# Nanobody mutations against Photobacterium rosenbergii phosphoglycolate phosphatase

The nanobody covered an exposed strand edge on phosphoglycolate phosphatase from Photobacterium rosenbergii, together with the adjoining loops and a helix bearing hydrophobic side chains and a lysine. All complex structures described here were predicted, and effects on binding were computed from their interfaces rather than measured.

Target sequence: MYLETAEIGYAENHLYAGIRESLDKLKQQGKYRMGVCTSKRADFACQILALFDLHEHFDFVDGGDVGIEKWQQLQVLKEKGVITEKSLMIGDRYVDLTAAHRNGLQSTGVLWGYGSRAELEQHSPRFLFSEPSEMTQI

Starting nanobody: QVQLAESGGGLVQPGGSLRLSCSASGGIFSSYNMGWYRQAPGKQRELVASIFAAGRGYQNYADSVKGRFTISRDNVEKRVYLEMNNLKPEDTAVYYCNAFRFLRDYWGQGTQVTVSS

In silico complex, binder last:
């Protein structure tokens, strides 16, 4: 199982460079189940993914609510059997990494989003990617 | 606030089939992740199957029901279904429809399924 935040794919309604190609390749490879775990409302995230023709690349989209922390979202997904300790959380901010580790998941930080290398490295990600194509090599 | 009502339970012989239905009212049905749980006497409520609203509509099944049960949803009719085939006595339980969104669970009242000769 392979999780990512919606934030690693786009900013201000534009895809980050290389995201479409990488997600297309991951879908073609069929090696992982893929889902979105975002702090934003799931309906907004789905609308944005549909606008980019990426909605069908993901097995699920889970959204947040006011007062709900990322680690709580992952905990519920784990309790419902959607993710396991073998799942990898991919995110661009430290809260994505700590949320994963708190639930016994491994994490990956990405440098093309909002978080700095320094922020992400502090939290011991298993991988730290500088470009989206690296997601297809694991 | 979503409200859920189950139907389709009953008594069936081992090896038989049942189709459970759950109707939903209130809220935007297509935005809810849906599921079926069951609780046998003296046991804790357990997940049977779930189906996500978004993405490809990821389906998850308990190991004990894989290959025998199928979850599905109809967003137009605002229903979720559980097709149960090759039923066994250990499938006897109260089955609950579940809706989940924003880390909140909503539950129906339950429908009894009894598998007995």
């Amino acid at each position: 199982m392979y999780l990512e935040t919606a934030e690693i794919g786009y900013a201000e309604n534009h895809l980050y460079a290389g995201i479409r190609e990488s997600l297309d390749k991951l879908k073609q490879q069929g090696k992982y189940r893929m889902g979105v775990c975002t702090s934003k409302r799931a309906d907004f995230a789905c609308q944005i993914l549909a606008l980019f023709d990426l909605h069908e690349h993901f097995d699920f989209v889970d959204g947040g609510d006011v007062g709900i922390e990322k680690w709580q979202q992952l905990q519920v997904l784990k309790e419902k059997g959607v993710i396991t300790e073998k799942s990898l959380m991919i995110g661009d901010r430290y809260v994505d990494l700590t949320a994963a580790h708190r639930n016994g998941l491994q994490s990956t930080g990405v440098l093309w989003g909002y978080g700095s290398r320094a922020e992400l490295e502090q939290h011991s990600p298993r991988f730290l990617f500088s470009e989206p194509s690296e997601m297809t090599q694991i | 606030q979503v409200q859920l009502a189950e139907s389709g339970g009953g008594l069936v012989q081992p090896g038989g089939s049942l189709r459970l239905s759950c109707s939903a009212s209130g809220g935007i049905f297509s935005s809810y992740n849906m599921g079926w749980y069951r609780q046998a006497p003296g046991k804790q409520r357990e997940l049977v199957a779930s189906i996500f609203a978004a993405g490809r509509g990821y389906q998850n099944y308990a190991d004990s029901v894989k290959g025998r049960f199928t979850i599905s949803r109809d967003n137009v009719e605002k229903r979720v279904y559980l097709e149960m085939n090759n039923l066994k006595p250990e499938d006897t339980a109260v089955y609950y429809c579940n809706a989940f969104r924003f880390l909140r669970d909503y539950w129906g009242q339950g429908t009894q399924v009894t598998v007995s000769s």

Numbering is sequential along each chain and follows no antibody scheme. At the start, the binder's CDR2 lay along target Phe58 to Val61, while CDR3 reached target Ile68, Val76 and Lys80. Each trial was made on, and compared with, the best design so far, called the template.

## Trial 1: R56L + L103Y

With R56L in CDR2 and L103Y in CDR3, predicted affinity was much lower, and the template stayed. Binder Arg56 had formed a salt bridge with target Asp59, which leucine cannot do, and binder Leu103 had rested against target Ile68, Gln72 and Val76. The variant could not be placed reliably, so its contacts were unknown.

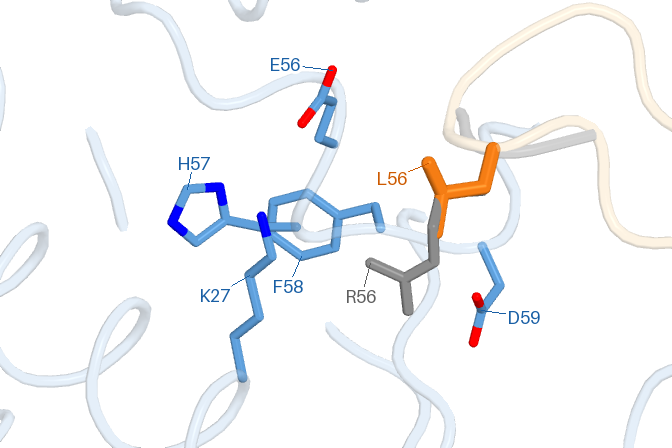
R56L is shown beside target Lys27, Glu56 and Asp59, with the old side chain gray, the new one orange and target residues blue. Each close-up shows one of several predicted models, with close polar atoms joined by dashes; the text follows the consensus of the predictions, so the two can differ.

## Trial 2: F52W + R56M

The CDR2 pair F52W + R56M was expected to reduce affinity and was dropped. Binder Phe52 had occupied a hydrophobic patch formed by target Phe60, Leu77 and Val82. Tryptophan may have crowded it, while methionine removed the polar end of binder Arg56, but no dependable model emerged to test either idea.

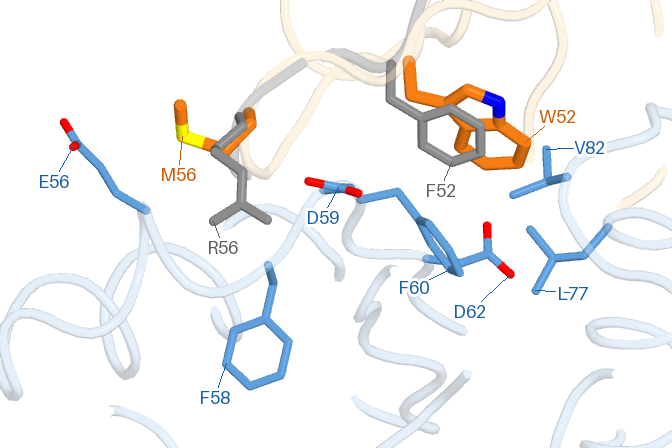
F52W + R56M is shown with target Glu56, Asp59, Phe60, Leu77 and Val82.

## Trial 3: F52M + A54Y

F52M + A54Y, both in CDR2, gave much higher predicted affinity and became the template. Binder Met52 kept target Phe60 and Val82 but let go of Leu77. Where binder Ala54 had touched only target Val61, tyrosine also reached the target helix at Ala42, Asp43 and Cys46, and its backbone hydrogen-bonded to that of Val61. This wider footprint probably outweighed lost hydrogen bonds to target His55 and His57, although neither mutation was tested alone.

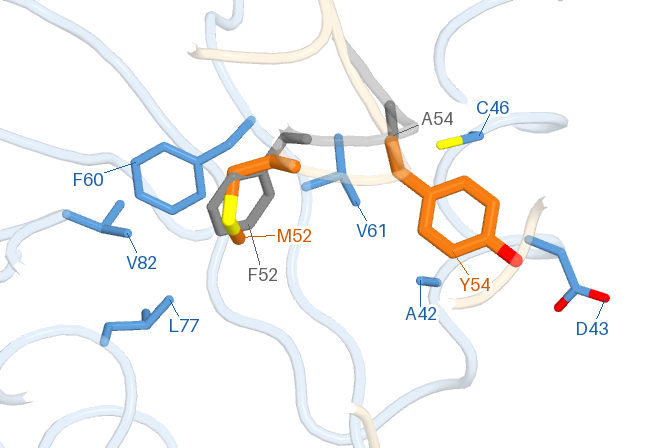
F52M + A54Y is shown with target Ala42, Asp43, Cys46, Phe60, Val61 and Val82.

## Trial 4: G55I + Y58R

Predicted affinity fell sharply with G55I + Y58R in CDR2, and neither was kept. Binder Gly55 had sat close to the target strand, where isoleucine might not fit. Binder Tyr58 had hydrogen-bonded to target Arg33 and covered Phe60 and Val82, so arginine risked charge repulsion. Both explanations were tentative, since the variant's placement was uncertain.

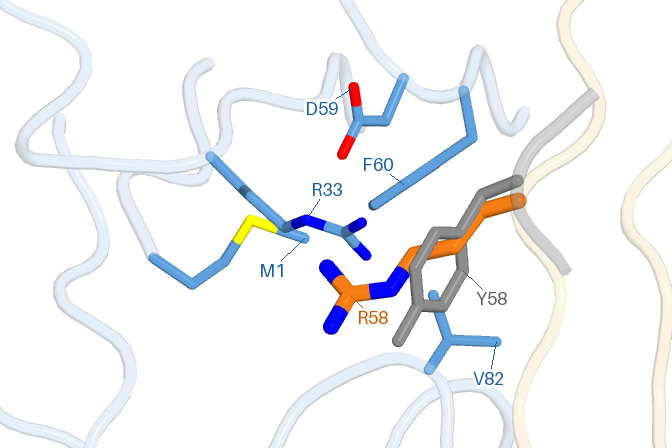
Y58R is shown with target Arg33, Asp59, Phe60 and Val82.

## Trial 5: D105N

D105N in CDR3 lowered predicted affinity, so the template kept Asp105. Its salt bridge to target Lys80 became a neutral hydrogen bond, and new contacts, including one from binder Asn98 to that lysine, did not compensate. Because the two side chains are similar in shape, the lost charge was the likely cause.

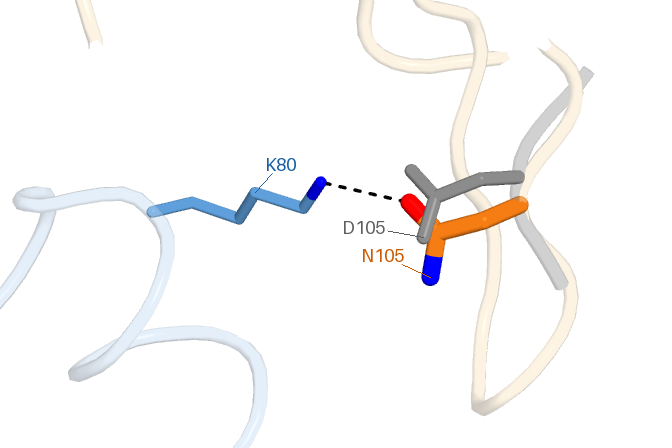
D105N is shown beside target Lys80.

## Trial 6: Y54I + G57K

Y54I + G57K in CDR2 was expected to reduce affinity greatly and was set aside. It removed both the ring lying against target Ala42, Asp43 and Cys46 and a glycine whose backbone paired with target Asp59. Lysine may have strained that backbone, but the complex was modelled too uncertainly to tell.

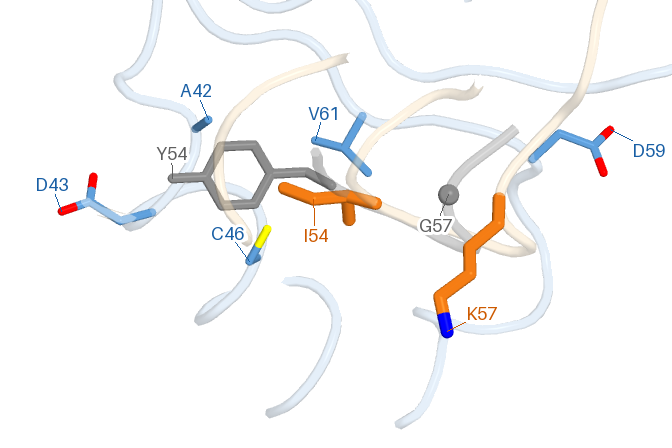
Y54I + G57K is shown with target Ala42, Asp43, Cys46, Asp59 and Val61.

## Trial 7: F100W

F100W in CDR3 was expected to enhance affinity and was carried forward. Tryptophan met target Val76 and Lys80 as phenylalanine had, and its larger ring plausibly covered the valine and the lysine's hydrocarbon stem more fully. Binder Asn98 gained a hydrogen bond to target Lys80, while binder Asn60 lost one to that residue's backbone.

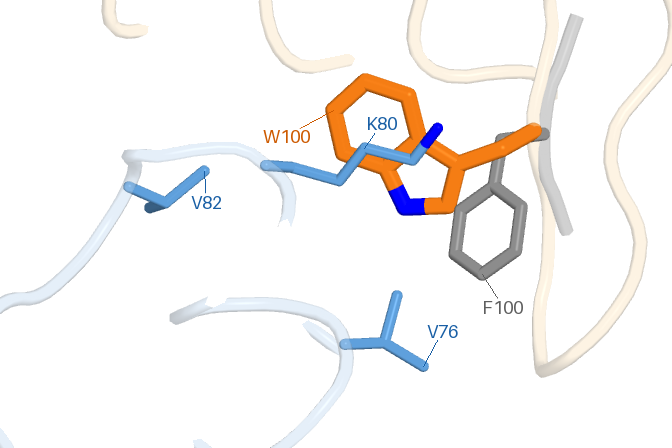
F100W is shown with target Val76, Lys80 and Val82.

## Trial 8: N98D

N98D in CDR3 left predicted affinity essentially unchanged, and the template retained Asn98. The hydrogen bond to target Lys80 became a salt bridge. With binder Asp105 already pairing with that lysine, another carboxylate may have added little.

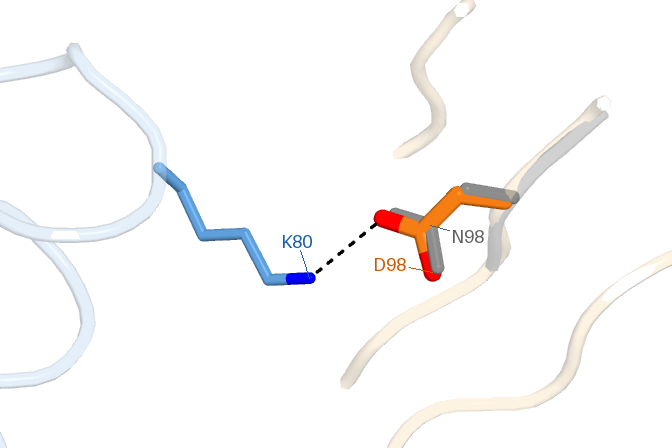
N98D is shown beside target Lys80.

## Trial 9: M52I + R56H

For M52I + R56H in CDR2, predicted affinity was lower and the template stood. Binder Ile52 still touched target Phe60 and Val82. Binder His56 hydrogen-bonded to the backbone of target His55 but lacked arginine's salt bridge to Asp59 and backbone bond to Phe58. Binder Gly57 also lost its bond to target Asp59, suggesting poorer backbone pairing, to which either mutation could have contributed.

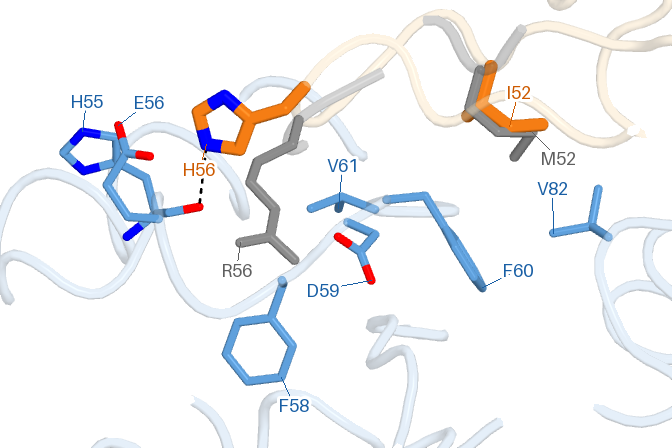
M52I + R56H is shown with target His55, Phe58, Asp59, Phe60 and Val82.

## Trial 10: R56Q + F102N

R56Q in CDR2 with F102N in CDR3 raised predicted affinity, and both entered the template. Binder Gln56 gave up the salt bridge but preserved backbone pairing with target Phe58 and Asp59 and hydrogen-bonded to the backbone of target His55. Binder Asn102 kept target Ile68 while releasing Gly64 and Asp65, and binder Arg104 formed a salt bridge with that aspartate. Removing the ring may have opened access to the charge, though the two mutations' effects were not separated.

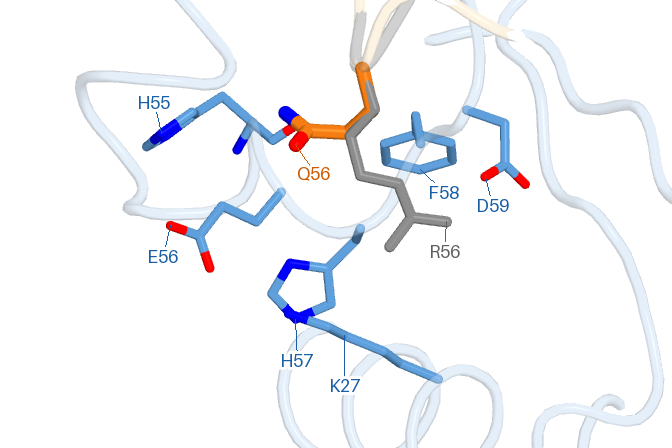
R56Q is shown with target His55, Glu56, Phe58 and Asp59.

## Trial 11: W100L

W100L in CDR3 was expected to reduce affinity and was not adopted. In this template, Trp100 spanned target Val76, Lys80 and Val82, whereas leucine fell short of Val82. The bridge from binder Arg104 to target Asp65 also disappeared. Binder framework residues Tyr37 and Leu47 engaged target Lys80 but apparently could not replace the broad ring.

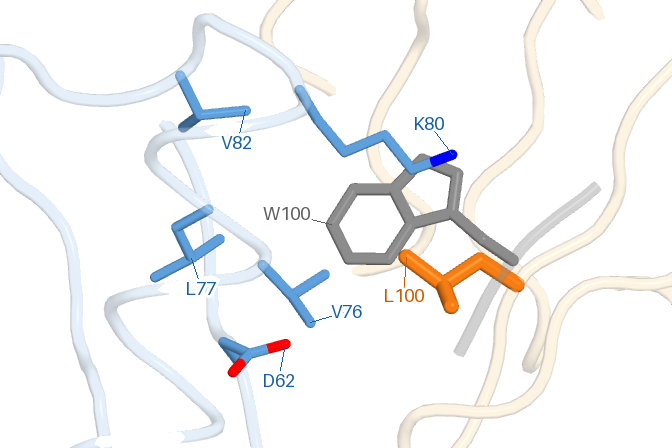
W100L is shown with target Val76, Leu77, Lys80 and Val82.

## Trial 12: Y54G + Q56R

Predicted affinity was lower with Y54G + Q56R in CDR2, leaving the template in place. Glycine surrendered tyrosine's packing against target Ala42, Asp43, Cys46 and Val61, although binder Ala53 took over the backbone bond to Val61. Binder Arg56 regained its salt bridge with target Asp59. Lost packing was a plausible cause, but the returning arginine may have shared the cost.

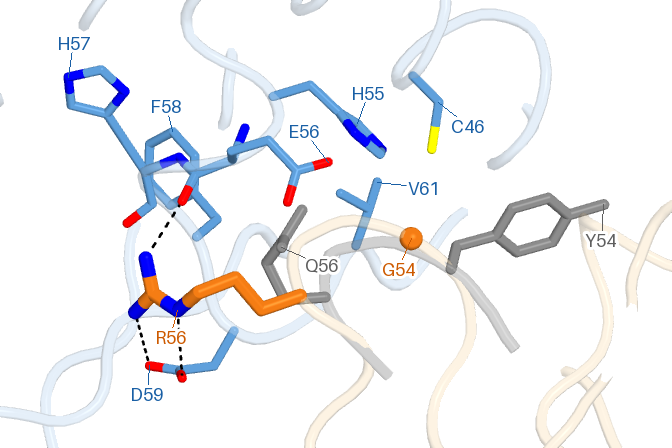
Y54G + Q56R is shown with target Cys46, His55, Glu56, Asp59 and Val61.

## Trial 13: Q56Y + W100V

Q56Y in CDR2 and W100V in CDR3 gave much lower predicted affinity and were discarded. Binder Tyr56 lay against target His55 and Phe58 to Val61 without glutamine's hydrogen bonds, and binder Tyr54 and Gly57 lost their backbone pairing too. Binder Val100 reached only target Lys80. Both loops thus seemed to have lost their grip.

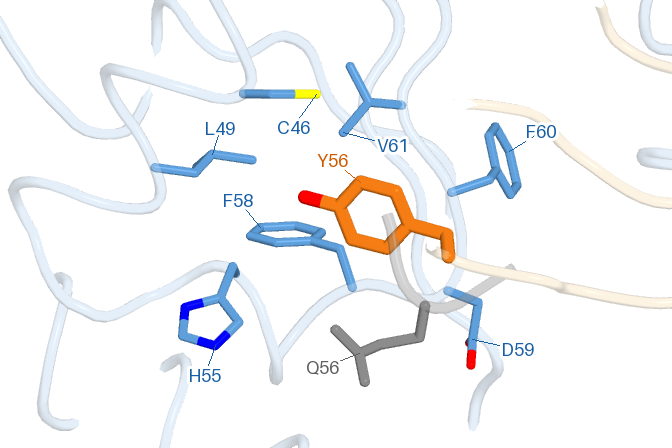
Q56Y is shown with target His55, Phe58, Asp59, Phe60 and Val61.

## Trial 14: R104Y

After R104Y in CDR3, predicted affinity was about the same, so the template kept Arg104. Tyrosine only grazed target Asp65, ending the salt bridge, while binder Leu103 regained contact with target Gln72. Either the bridge was worth little or the recovered packing offset its loss.

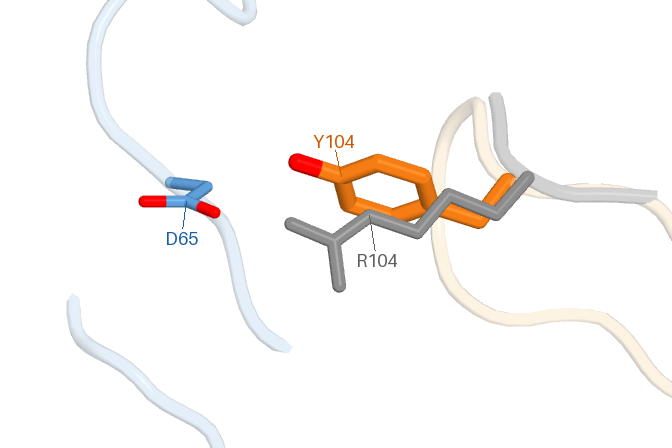
R104Y is shown beside target Asp65.

## Trial 15: Y54I + G57Y

The CDR2 mutations Y54I + G57Y were expected to reduce affinity sharply and were not retained. Binder Ile54 kept tyrosine's contacts except target Asp43. Binder Tyr57 lost glycine's backbone bond to target Asp59, and binder Gln56 lost hydrogen bonds to target His55 and Phe58. The loop may have depended on a conformation that glycine adopts most easily.

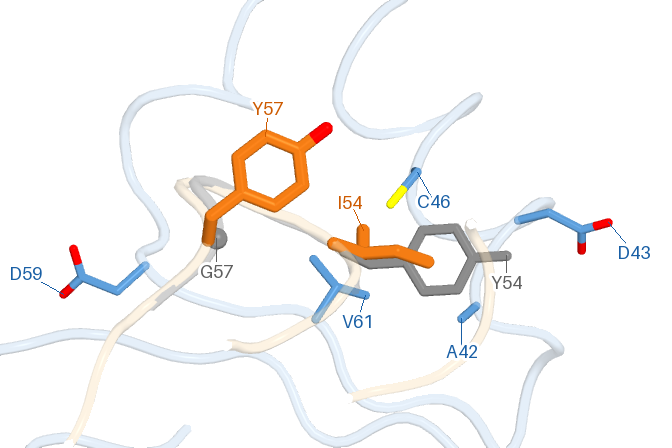
Y54I + G57Y is shown with target Ala42, Asp43, Cys46, Asp59 and Val61.

## Trial 16: Y54I + Y58Q

With Y54I + Y58Q in CDR2, predicted affinity was lower and the template held. Binder Ile54 again missed target Asp43. Binder Gln58 kept backbone pairing with target Asp59, but lost the hydrogen bond to target Arg33 and traded packing against Val82 for a bond to its backbone. The loss of either aromatic ring could have explained the decline.

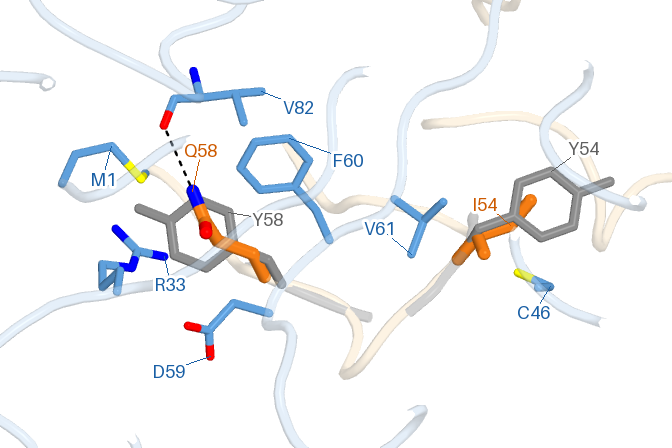
Y54I + Y58Q is shown with target Arg33, Cys46, Asp59, Phe60, Val61 and Val82.

## The design with F52M + A54Y + R56Q + F100W + F102N

The best design overall was the template from trial 10, whose predicted affinity was much higher than the starting nanobody's and whose interface was modelled with confidence.

Final sequence: QVQLAESGGGLVQPGGSLRLSCSASGGIFSSYNMGWYRQAPGKQRELVASIMAYGQGYQNYADSVKGRFTISRDNVEKRVYLEMNNLKPEDTAVYYCNAWRNLRDYWGQGTQVTVSS

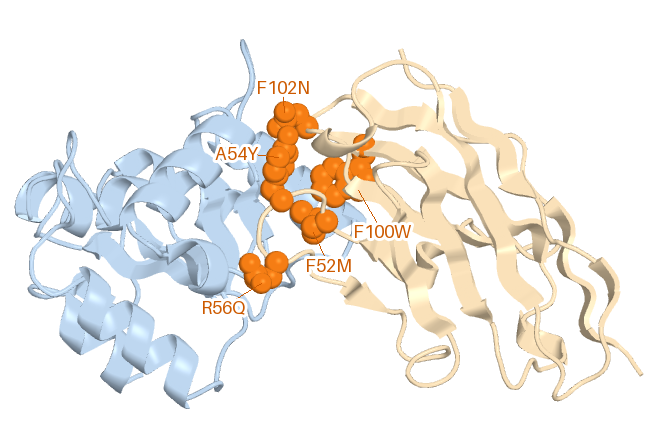
The whole final complex is shown with the target pale blue, the binder pale orange and side chains that differ from the start as orange spheres.

## What this target wants from a binder

The predictions favored a CDR2 whose backbone paired with target Phe58, Asp59 and Val61. On the binder, that meant polar Gln56 and flexible Gly57, flanked by aromatic Tyr54 and Tyr58, with hydrophobic Met52 over target Phe60 and Val82. These preferences all came from paired mutations, so individual contributions remained uncertain.

Single mutations gave clearer evidence in CDR3, favoring a large aromatic at binder position 100 and an acid at 105, both facing target Lys80. Charge at binder positions 98 and 104 made little predicted difference, and position 102 did not need a ring.

The predictions argued against shrinking binder Trp100 or neutralizing Asp105. Less directly, they also disfavored replacing the binder's Gly55 or Gly57 with large side chains, removing its Tyr54 or Tyr58 rings, or choosing a residue at 56 that disturbed the backbone pairing.